Designing a minibinder against a bacterial YdhG-like protein

A cysteine lies on a strand at one side of this site, beside a loop of glycine, lysine and serine. From there a tyrosine-rich sheet extends toward loops bearing both positive and negative charges. The target was a bacterial YdhG-like domain-containing protein, and the binder was a helical miniprotein of 64 residues. All structures and changes in binding described here came from computation, not experiment.

Target sequence: MPKSAAKPGAPQKQPAKKPVNKKSGNKTQATSASVRAFIDAVADPAQRADAETILALMKAATGEEPAMWGPSIIGFGRYHYKYDSGREGEMCRIGFSPRKGQTVLYMIPGYEDVPDLMARLGKVKTGKSCLYIKKLADIDMAALRELIAQSLRVMDEKYPR

Starting binder: QNPEELFSGLFDPETIEKFIEFVRHRVQMIEIQRDMGIDVTEPIEDIIKDLLAFFIRRLYRRRQ

In silico complex, binder last:
């Protein structure tokens, strides 16, 4: 049975491919790189299965097709921002990145306004927009779905589409 | 021009809210860039330029 699903790349083996001009623009942009190829190249089968689950959750929540943002972020939707300096850019509305040893979710509104959801979520670490998850088996999936929906409601309010 | 009137516009609730949202968004973008392994030194310089532009624009708007 010939499978036409070739492994088009090894994104985890080449983490530093970013010849970005820092003075003139965004460091993170949507690319034409294959999301499928990126997920298929995730070496750990359990993490690859977690990535498939998150992909389906974010696709269902956004109604958007995923795209690669920068070298390693699988992102859904986009919004535009502009600062008073005249600097502007785009970013996905929500996204995630399978990384070695953990999967990172990116929710632009952050987590400070949803402490009850965060308390239910399970074994995680947080930054401002980053949510670090070692494995989805440690996570209350109903709480994660609520968090995704809440994040997208805030994004829709701040950056109407 | 009264210096106290110039500074009072910087502390009105709408301006404070916009400043907080601006800072939050810049920090979140830097965090995401750092998480991807991008050099953050130059984004910090851009943050400083964005901060200066924010305050200069608000000060000039008060003079109108």
């Amino acid at each position: 049975m010939p499978k036409s699903a070739a492994k088009p790349g090894a994104p985890q083996k080449q983490p530093a491919k970013k010849p970005v001009n820092k003075k003139s623009g965004n460091k993170t942009q949507a690319t034409s790189a294959s999301v499928r190829a990126f997920i298929d190249a995730v070496a750990d089968p359990a993490q690859r299965a977690d990535a498939e689950t998150i992909l389906a959750l974010m696709k269902a929540a956004t109604g958007e097709e995923p795209a690669m943002w920068g070298p390693s972020i699988i992102g859904f939707g986009r919004y535009h921002y502009k600062y008073d300096s005249g600097r502007e850019g785009e970013m996905c509305r929500i996204g995630f990145s399978p990384r070695k040893g953990q999967t990172v979710l990116y929710m632009i509104p952050g987590y400070e306004d949803v402490p009850d959801l965060m308390a239910r979520l399970g074994k995680v670490k947080t930054g401002k927009s980053c949510l670090y998850i070692k494995k989805l088996a440690d996570i209350d999936m109903a709480a994660l779905r609520e968090l995704i929906a809440q994040s997208l409601r805030v994004m829709d309010e701040k950056y109407p589409r | 021009q009264n210096p106290e009137e110039l500074f009072s516009g910087l502390f009105d609730p709408e301006t404070i809210e916009k400043f907080i949202e601006f800072v939050r968004h810049r920090v979140q973008m830097i965090e995401i860039q750092r998480d991807m392994g991008i050099d953050v030194t130059e984004p910090i310089e851009d943050i400083i330029k964005d901060l200066l532009a924010f305050f200069i624009r608000r000060l000039y708007r008060r003079r109108q």

The starting design, which served as the first lead, met the target mainly through its second and third helices. Every mutation below was made in the binder.

Trial 1 combined Glu31 to Met with Asp46 to Glu. Glu31 had hydrogen-bonded to the target backbone from Lys128 to Cys130, and Asp46 had formed a salt bridge with target Arg87. The pair was predicted to destabilize the complex and was dropped. No reliable pose emerged, so neither mutation could be singled out.

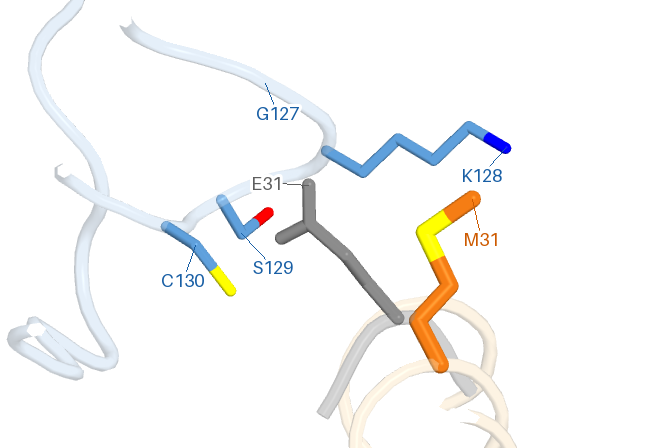
Glu31 to Met near target Gly127 to Cys130, with the old side chain gray, the new one orange and target residues blue. These views use one predicted model apiece and draw its polar contacts as dashes; the text counts only contacts that most of the models share.

Trial 2 changed Gln28 to Arg and Met36 to Gln. Gln28 had hydrogen-bonded to the backbone of target Ile108, while Met36 had rested against target Thr28 and Ile73. Together they were predicted to stabilize the complex, and the variant became the current lead. Arg28 reached target Glu112 for a salt bridge and bonded to the Pro109 backbone. Gln36 kept Ile73 and hydrogen-bonded to Thr28. Either new polar pairing might have helped.

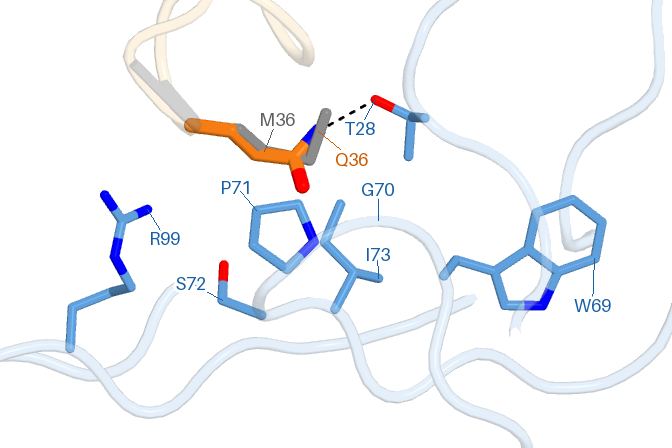
Met36 to Gln, with target Thr28, Pro71 and Ile73.

Trial 3 tested Asp46 to Glu alone, at the salt bridge with target Arg87. It was predicted to stabilize the complex and was carried forward. Glu46 kept the bridge and added a hydrogen bond to the backbone of target Gly25, probably thanks to its longer reach. In hindsight, Met31 looked the likelier cause of the loss in trial 1.

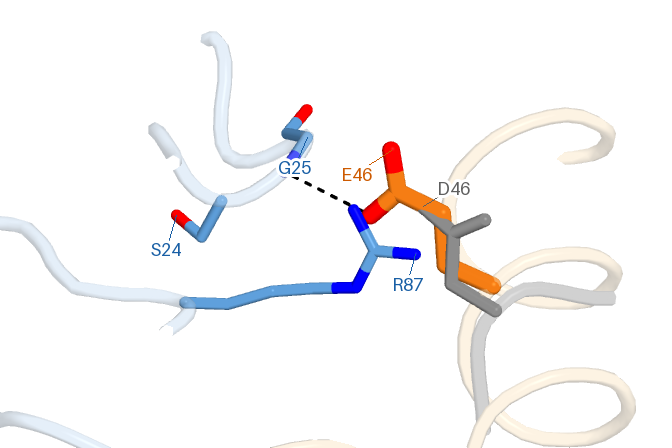
Asp46 to Glu, with target Gly25 and Arg87.

Trial 4 made Glu31 to Leu, replacing the side chain that bonded to the target backbone at Lys128 to Cys130. Predicted stability was about the same, and the current lead stayed. Leu31 touched only Lys128, but binder Ile32 gained contact with target Ser129 and Asp35 with target Tyr132. Packing may have offset the lost hydrogen bonds, which appeared dispensable in this setting.

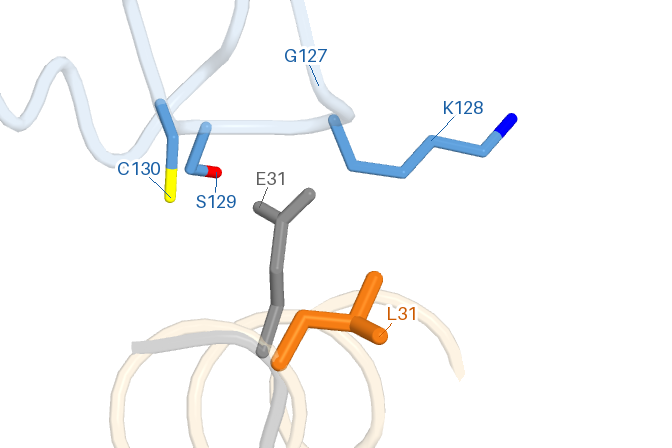
Glu31 to Leu, with target Gly127, Lys128, Ser129 and Cys130.

Trial 5 brought together Glu31 to Trp, Gln36 to Tyr and Ile38 to Val. Glu31 had held the target's Lys128 loop, Gln36 had touched target Thr28, Pro71 and Ile73, and Ile38 had leaned on target Lys27. The set was predicted to destabilize the complex severely and was discarded. The binder's placement was uncertain. Crowding by the aromatic rings was plausible but unproven.

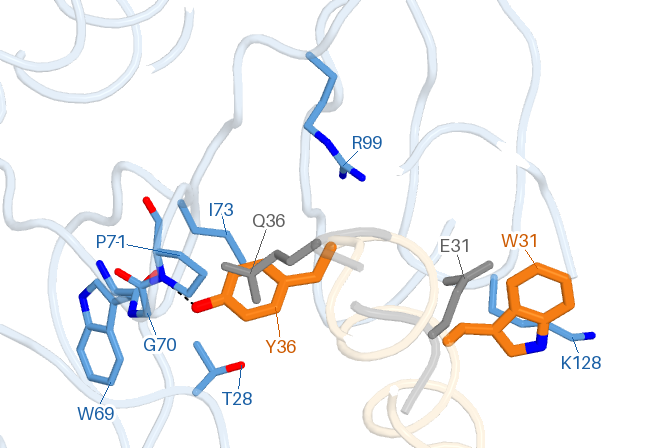
Gln36 to Tyr and Glu31 to Trp, with target Thr28, Pro71, Ile73 and Lys128.

Trial 6 made Gln33 to Ala. In the current lead, Gln33 lay against target Asn26 and hydrogen-bonded to the Lys27 backbone. The prediction showed little change in stability, so Gln33 was retained. Ala33 only grazed the target, and the bond from Glu46 to target Gly25 also disappeared, suggesting that neither hydrogen bond contributed much.

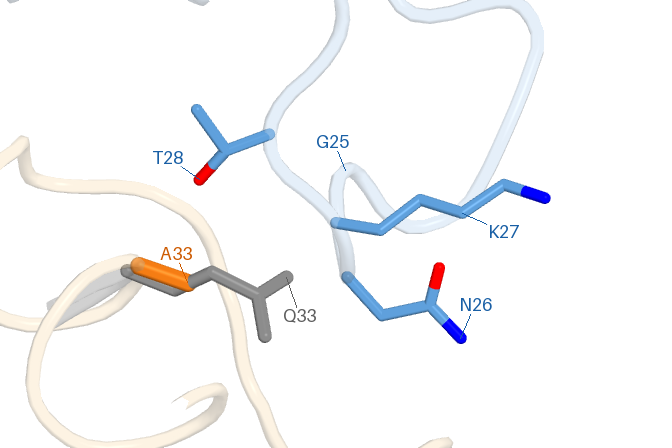
Gln33 to Ala, with target Asn26, Lys27 and Thr28.

Trial 7 combined Val27 to Glu, Gln33 to Asp and Ile38 to Tyr. Val27 had touched target Lys128, Gln33 had met target Asn26 and Lys27, and Ile38 had also touched Lys27. This combination was predicted to stabilize the complex and became the current lead. Glu27 formed a salt bridge with Lys128, Asp33 added hydrogen bonds to target Thr28, and Tyr38 spread across Lys27, Thr28 and Pro71. Charge pairing and a fuller grip on that loop probably helped, though their shares could not be separated.

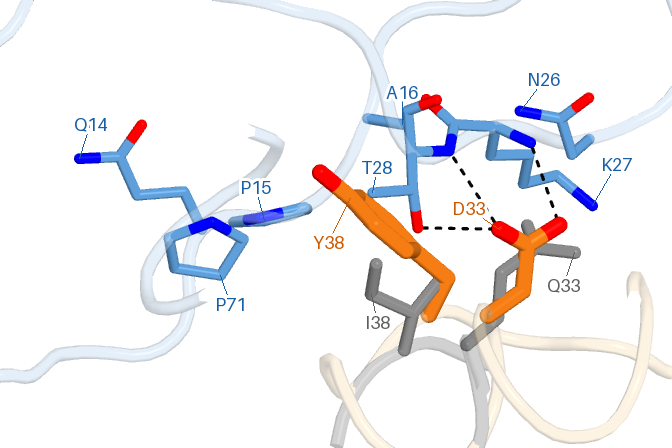
Gln33 to Asp and Ile38 to Tyr, with target Asn26, Lys27, Thr28 and Pro71.

Trial 8 paired Arg26 to Met with Asp33 to Leu. Arg26 had lain against target Tyr83, close to the like charge of Arg87, and Asp33 had hydrogen-bonded to target Lys27 and Thr28. A large destabilization of the complex was predicted, and both were dropped. No dependable pose was found. Leucine could not make aspartate's side-chain bonds, but the loss of Arg26 could equally have been responsible.

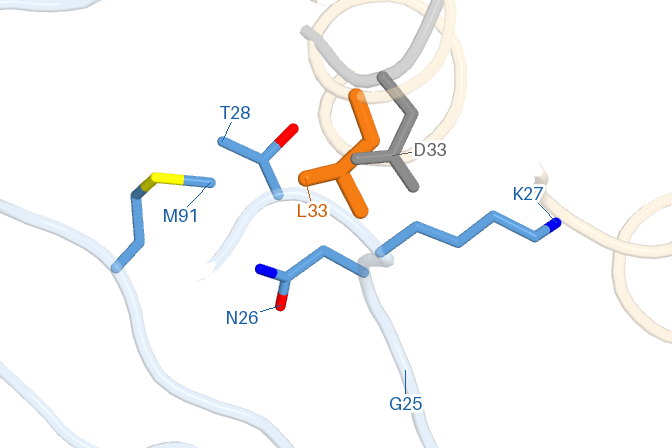
Asp33 to Leu near target Asn26, Lys27 and Thr28, with the variant laid onto the earlier design's pose.

Trial 9 made Ile47 to Ala, at a third-helix position with no lasting target contact. The mutation was predicted to destabilize the complex and was not kept. Ala47 likewise stayed clear of the target, and the small shifts elsewhere did not explain the result. Isoleucine may have supported the binder's own helix packing.

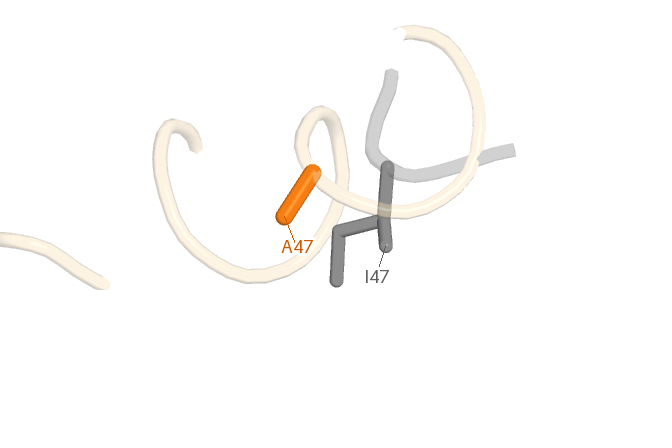
Ile47 to Ala, with no target residue close enough to be drawn.

Trial 10 combined His25 to Ile, Glu31 to Met and Gln36 to Trp. His25 had hydrogen-bonded to target Tyr79 and Tyr83, Glu31 to the target's Lys128 loop, and Gln36, by now, to target Ser72. The set was predicted to destabilize the complex greatly, leaving the current lead in place. The model gave no trustworthy arrangement. Removing polar anchors across the helix may have been too much at once.

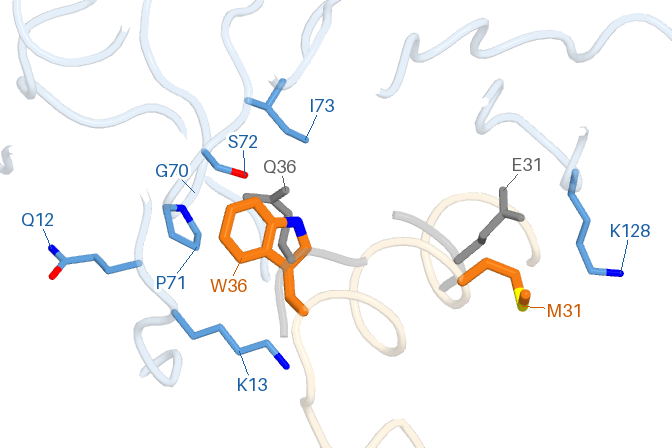
Gln36 to Trp and Glu31 to Met near target Pro71, Ser72, Ile73 and Lys128, with the variant laid onto the earlier design's pose.

Trial 11 changed Pro43 to Leu, where the proline had made no consistent contact with the target. Destabilization of the complex was predicted, and proline stayed. Leu43 did reach target Lys27, so a new contact was no guarantee of a gain. Proline's rigidity may have helped shape the loop leading into the third helix.

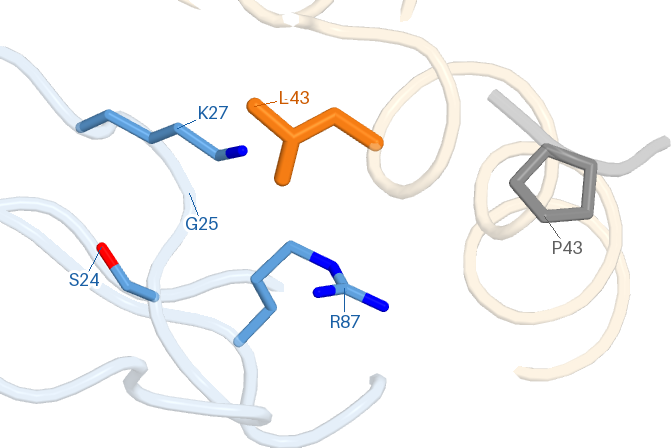
Pro43 to Leu near target Gly25, Lys27 and Arg87, with the old binder laid onto the new pose.

Trial 12 made Arg28 to Phe, Asp35 to His and Glu46 to Asn. The old residues had formed salt bridges with target Glu112, Arg99 and Arg87, respectively. These mutations were predicted to destabilize the complex and were set aside. Phe28 settled against target Tyr106 and Ile108, His35 kept a hydrogen bond to Tyr106, and Asn46 still touched Arg87. The salt bridges were gone, however, and their combined loss was a likely cause.

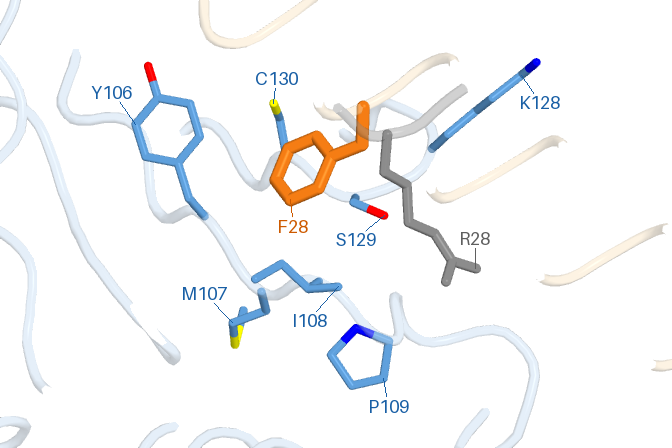
Arg28 to Phe, with target Tyr106, Ile108, Pro109 and Ser129.

Trial 13 paired Arg28 to Met with Lys49 to Glu. Arg28 had bonded to target Glu112 and the Ile108 and Pro109 backbone, while Lys49 had sat near the like charge of target Lys23. Predicted stability was essentially unchanged, and neither was adopted. Met28 lay against target Tyr106, Ile108 and Ser129. Glu49 formed salt bridges with target Lys23 and Arg87, while Glu27 lost its bridge to target Lys128. Gains and losses may have cancelled, or each mutation may have mattered little.

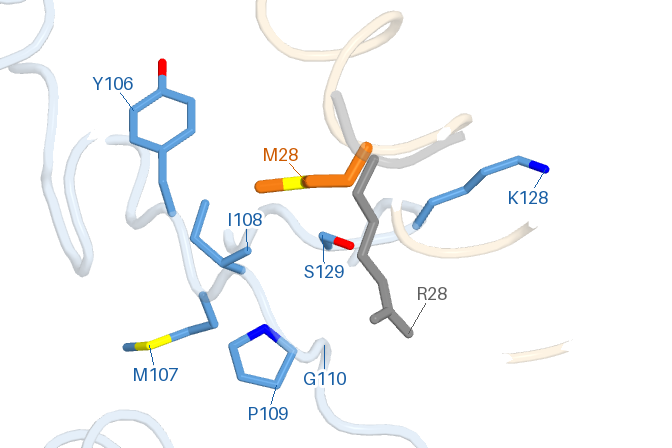
Arg28 to Met, with target Tyr106, Ile108, Pro109 and Ser129.

Trial 14 combined Ile32 to Leu, Asp50 to Val and Phe54 to Trp. Ile32 had nestled against target Met91 and Tyr106, Asp50 had bonded to target Ser85 and Arg87, and Phe54 had just brushed target Asp84. The variant was predicted to destabilize the complex sharply and was discarded. Leu32 touched more of the target and Trp54 hydrogen-bonded to Asp84, but Val50 lost aspartate's hydrogen bond and salt bridge, and Ala53 and Arg57 lost packing there. A loosened third helix was a plausible explanation, though no mutation was isolated.

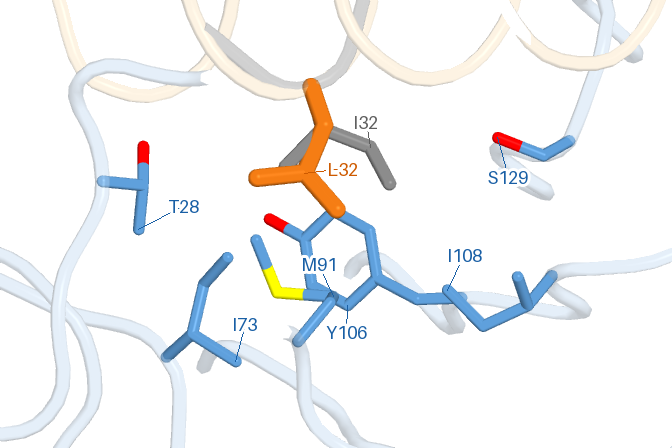
Ile32 to Leu, with target Thr28, Ile73, Met91 and Tyr106.

Trial 15 tested Arg26 to Leu alone. Arg26 had packed against target Tyr83 and bonded to it through its own backbone, with target Arg87 nearby. This mutation was predicted to destabilize the complex strongly, so arginine remained. Leu26 still touched Tyr83, but the backbone bond was lost, and removing the like charge brought no net benefit. Arginine may have positioned the helix against the tyrosine in a way leucine could not, which would also fit the result with methionine in trial 8.

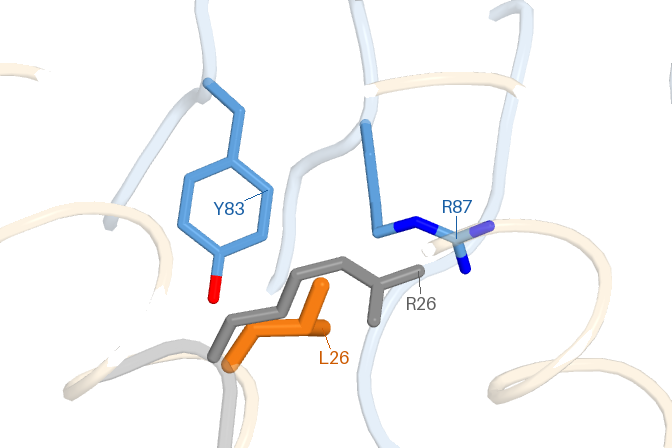
Arg26 to Leu, with target Tyr83 and Arg87.

Trial 16 made Glu27 to Tyr and Glu31 to Gln. Glu27 had formed a salt bridge with target Lys128, and Glu31 had bonded to the adjoining backbone and Ser129. The prediction was a much less stable complex, and the pair was dropped. Tyr27 merely rested on Lys128, and Gln31 scarcely reached Ser129. Since Leu31 had been tolerated even without Glu27, lost charge alone was an incomplete explanation. Glutamine's poor engagement or tyrosine's bulk may have contributed.

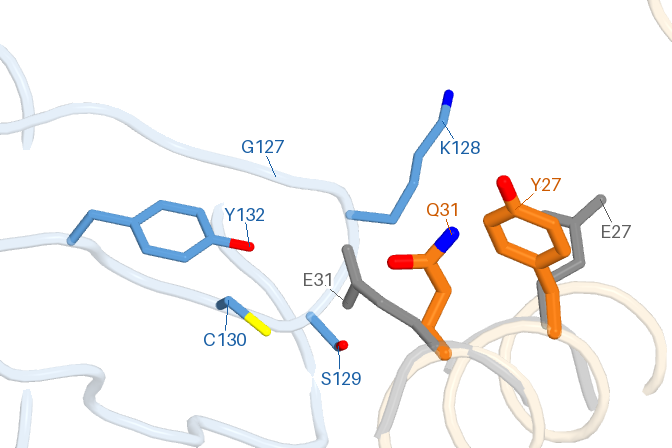
Glu31 to Gln and Glu27 to Tyr, with target Lys128, Ser129 and Cys130.

The best design overall was the one from trial 7, carrying Val27 to Glu, Gln28 to Arg, Gln33 to Asp, Met36 to Gln, Ile38 to Tyr and Asp46 to Glu. It was predicted to form a far more stable complex than the starting design, with a confidently modelled interface.

Final binder: QNPEELFSGLFDPETIEKFIEFVRHRERMIEIDRDQGYDVTEPIEEIIKDLLAFFIRRLYRRRQ

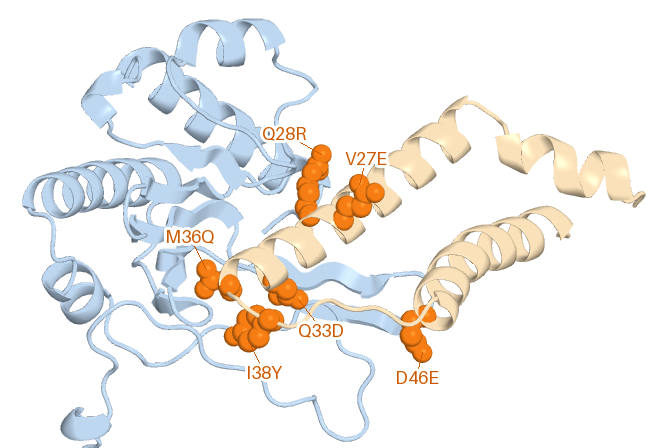
The whole final complex, with the target pale blue, the binder pale orange and side chains that differ from the start as orange spheres.

The predictions favored a second helix with a small hydrophobic center, binder Met29 and Ile32 against target Met91, surrounded by polar partners. Binder Arg26 at target Tyr83 was the clearest residue to preserve, with His25 bonding beside it. Acidic side chains suited the target's positive charges: Glu27 at Lys128, Asp35 at Arg99, and Glu46 and Asp50 at Arg87. Only Glu46 was isolated as a gain. Arg28, Asp33, Gln36 and Tyr38 arrived in favorable combinations, offering a positive charge to target Glu112, hydrogen bonds to Thr28 and Ser72, and a ring against Pro71. Glu31 fitted the backbone beside target Cys130, although leucine was tolerated.

The predictions disfavored hydrophobic replacements for Arg26, combinations placing large aromatics at position 36, and stripping several polar contacts at once. They also favored keeping binder Pro43 and Ile47, even though neither steadily touched the target.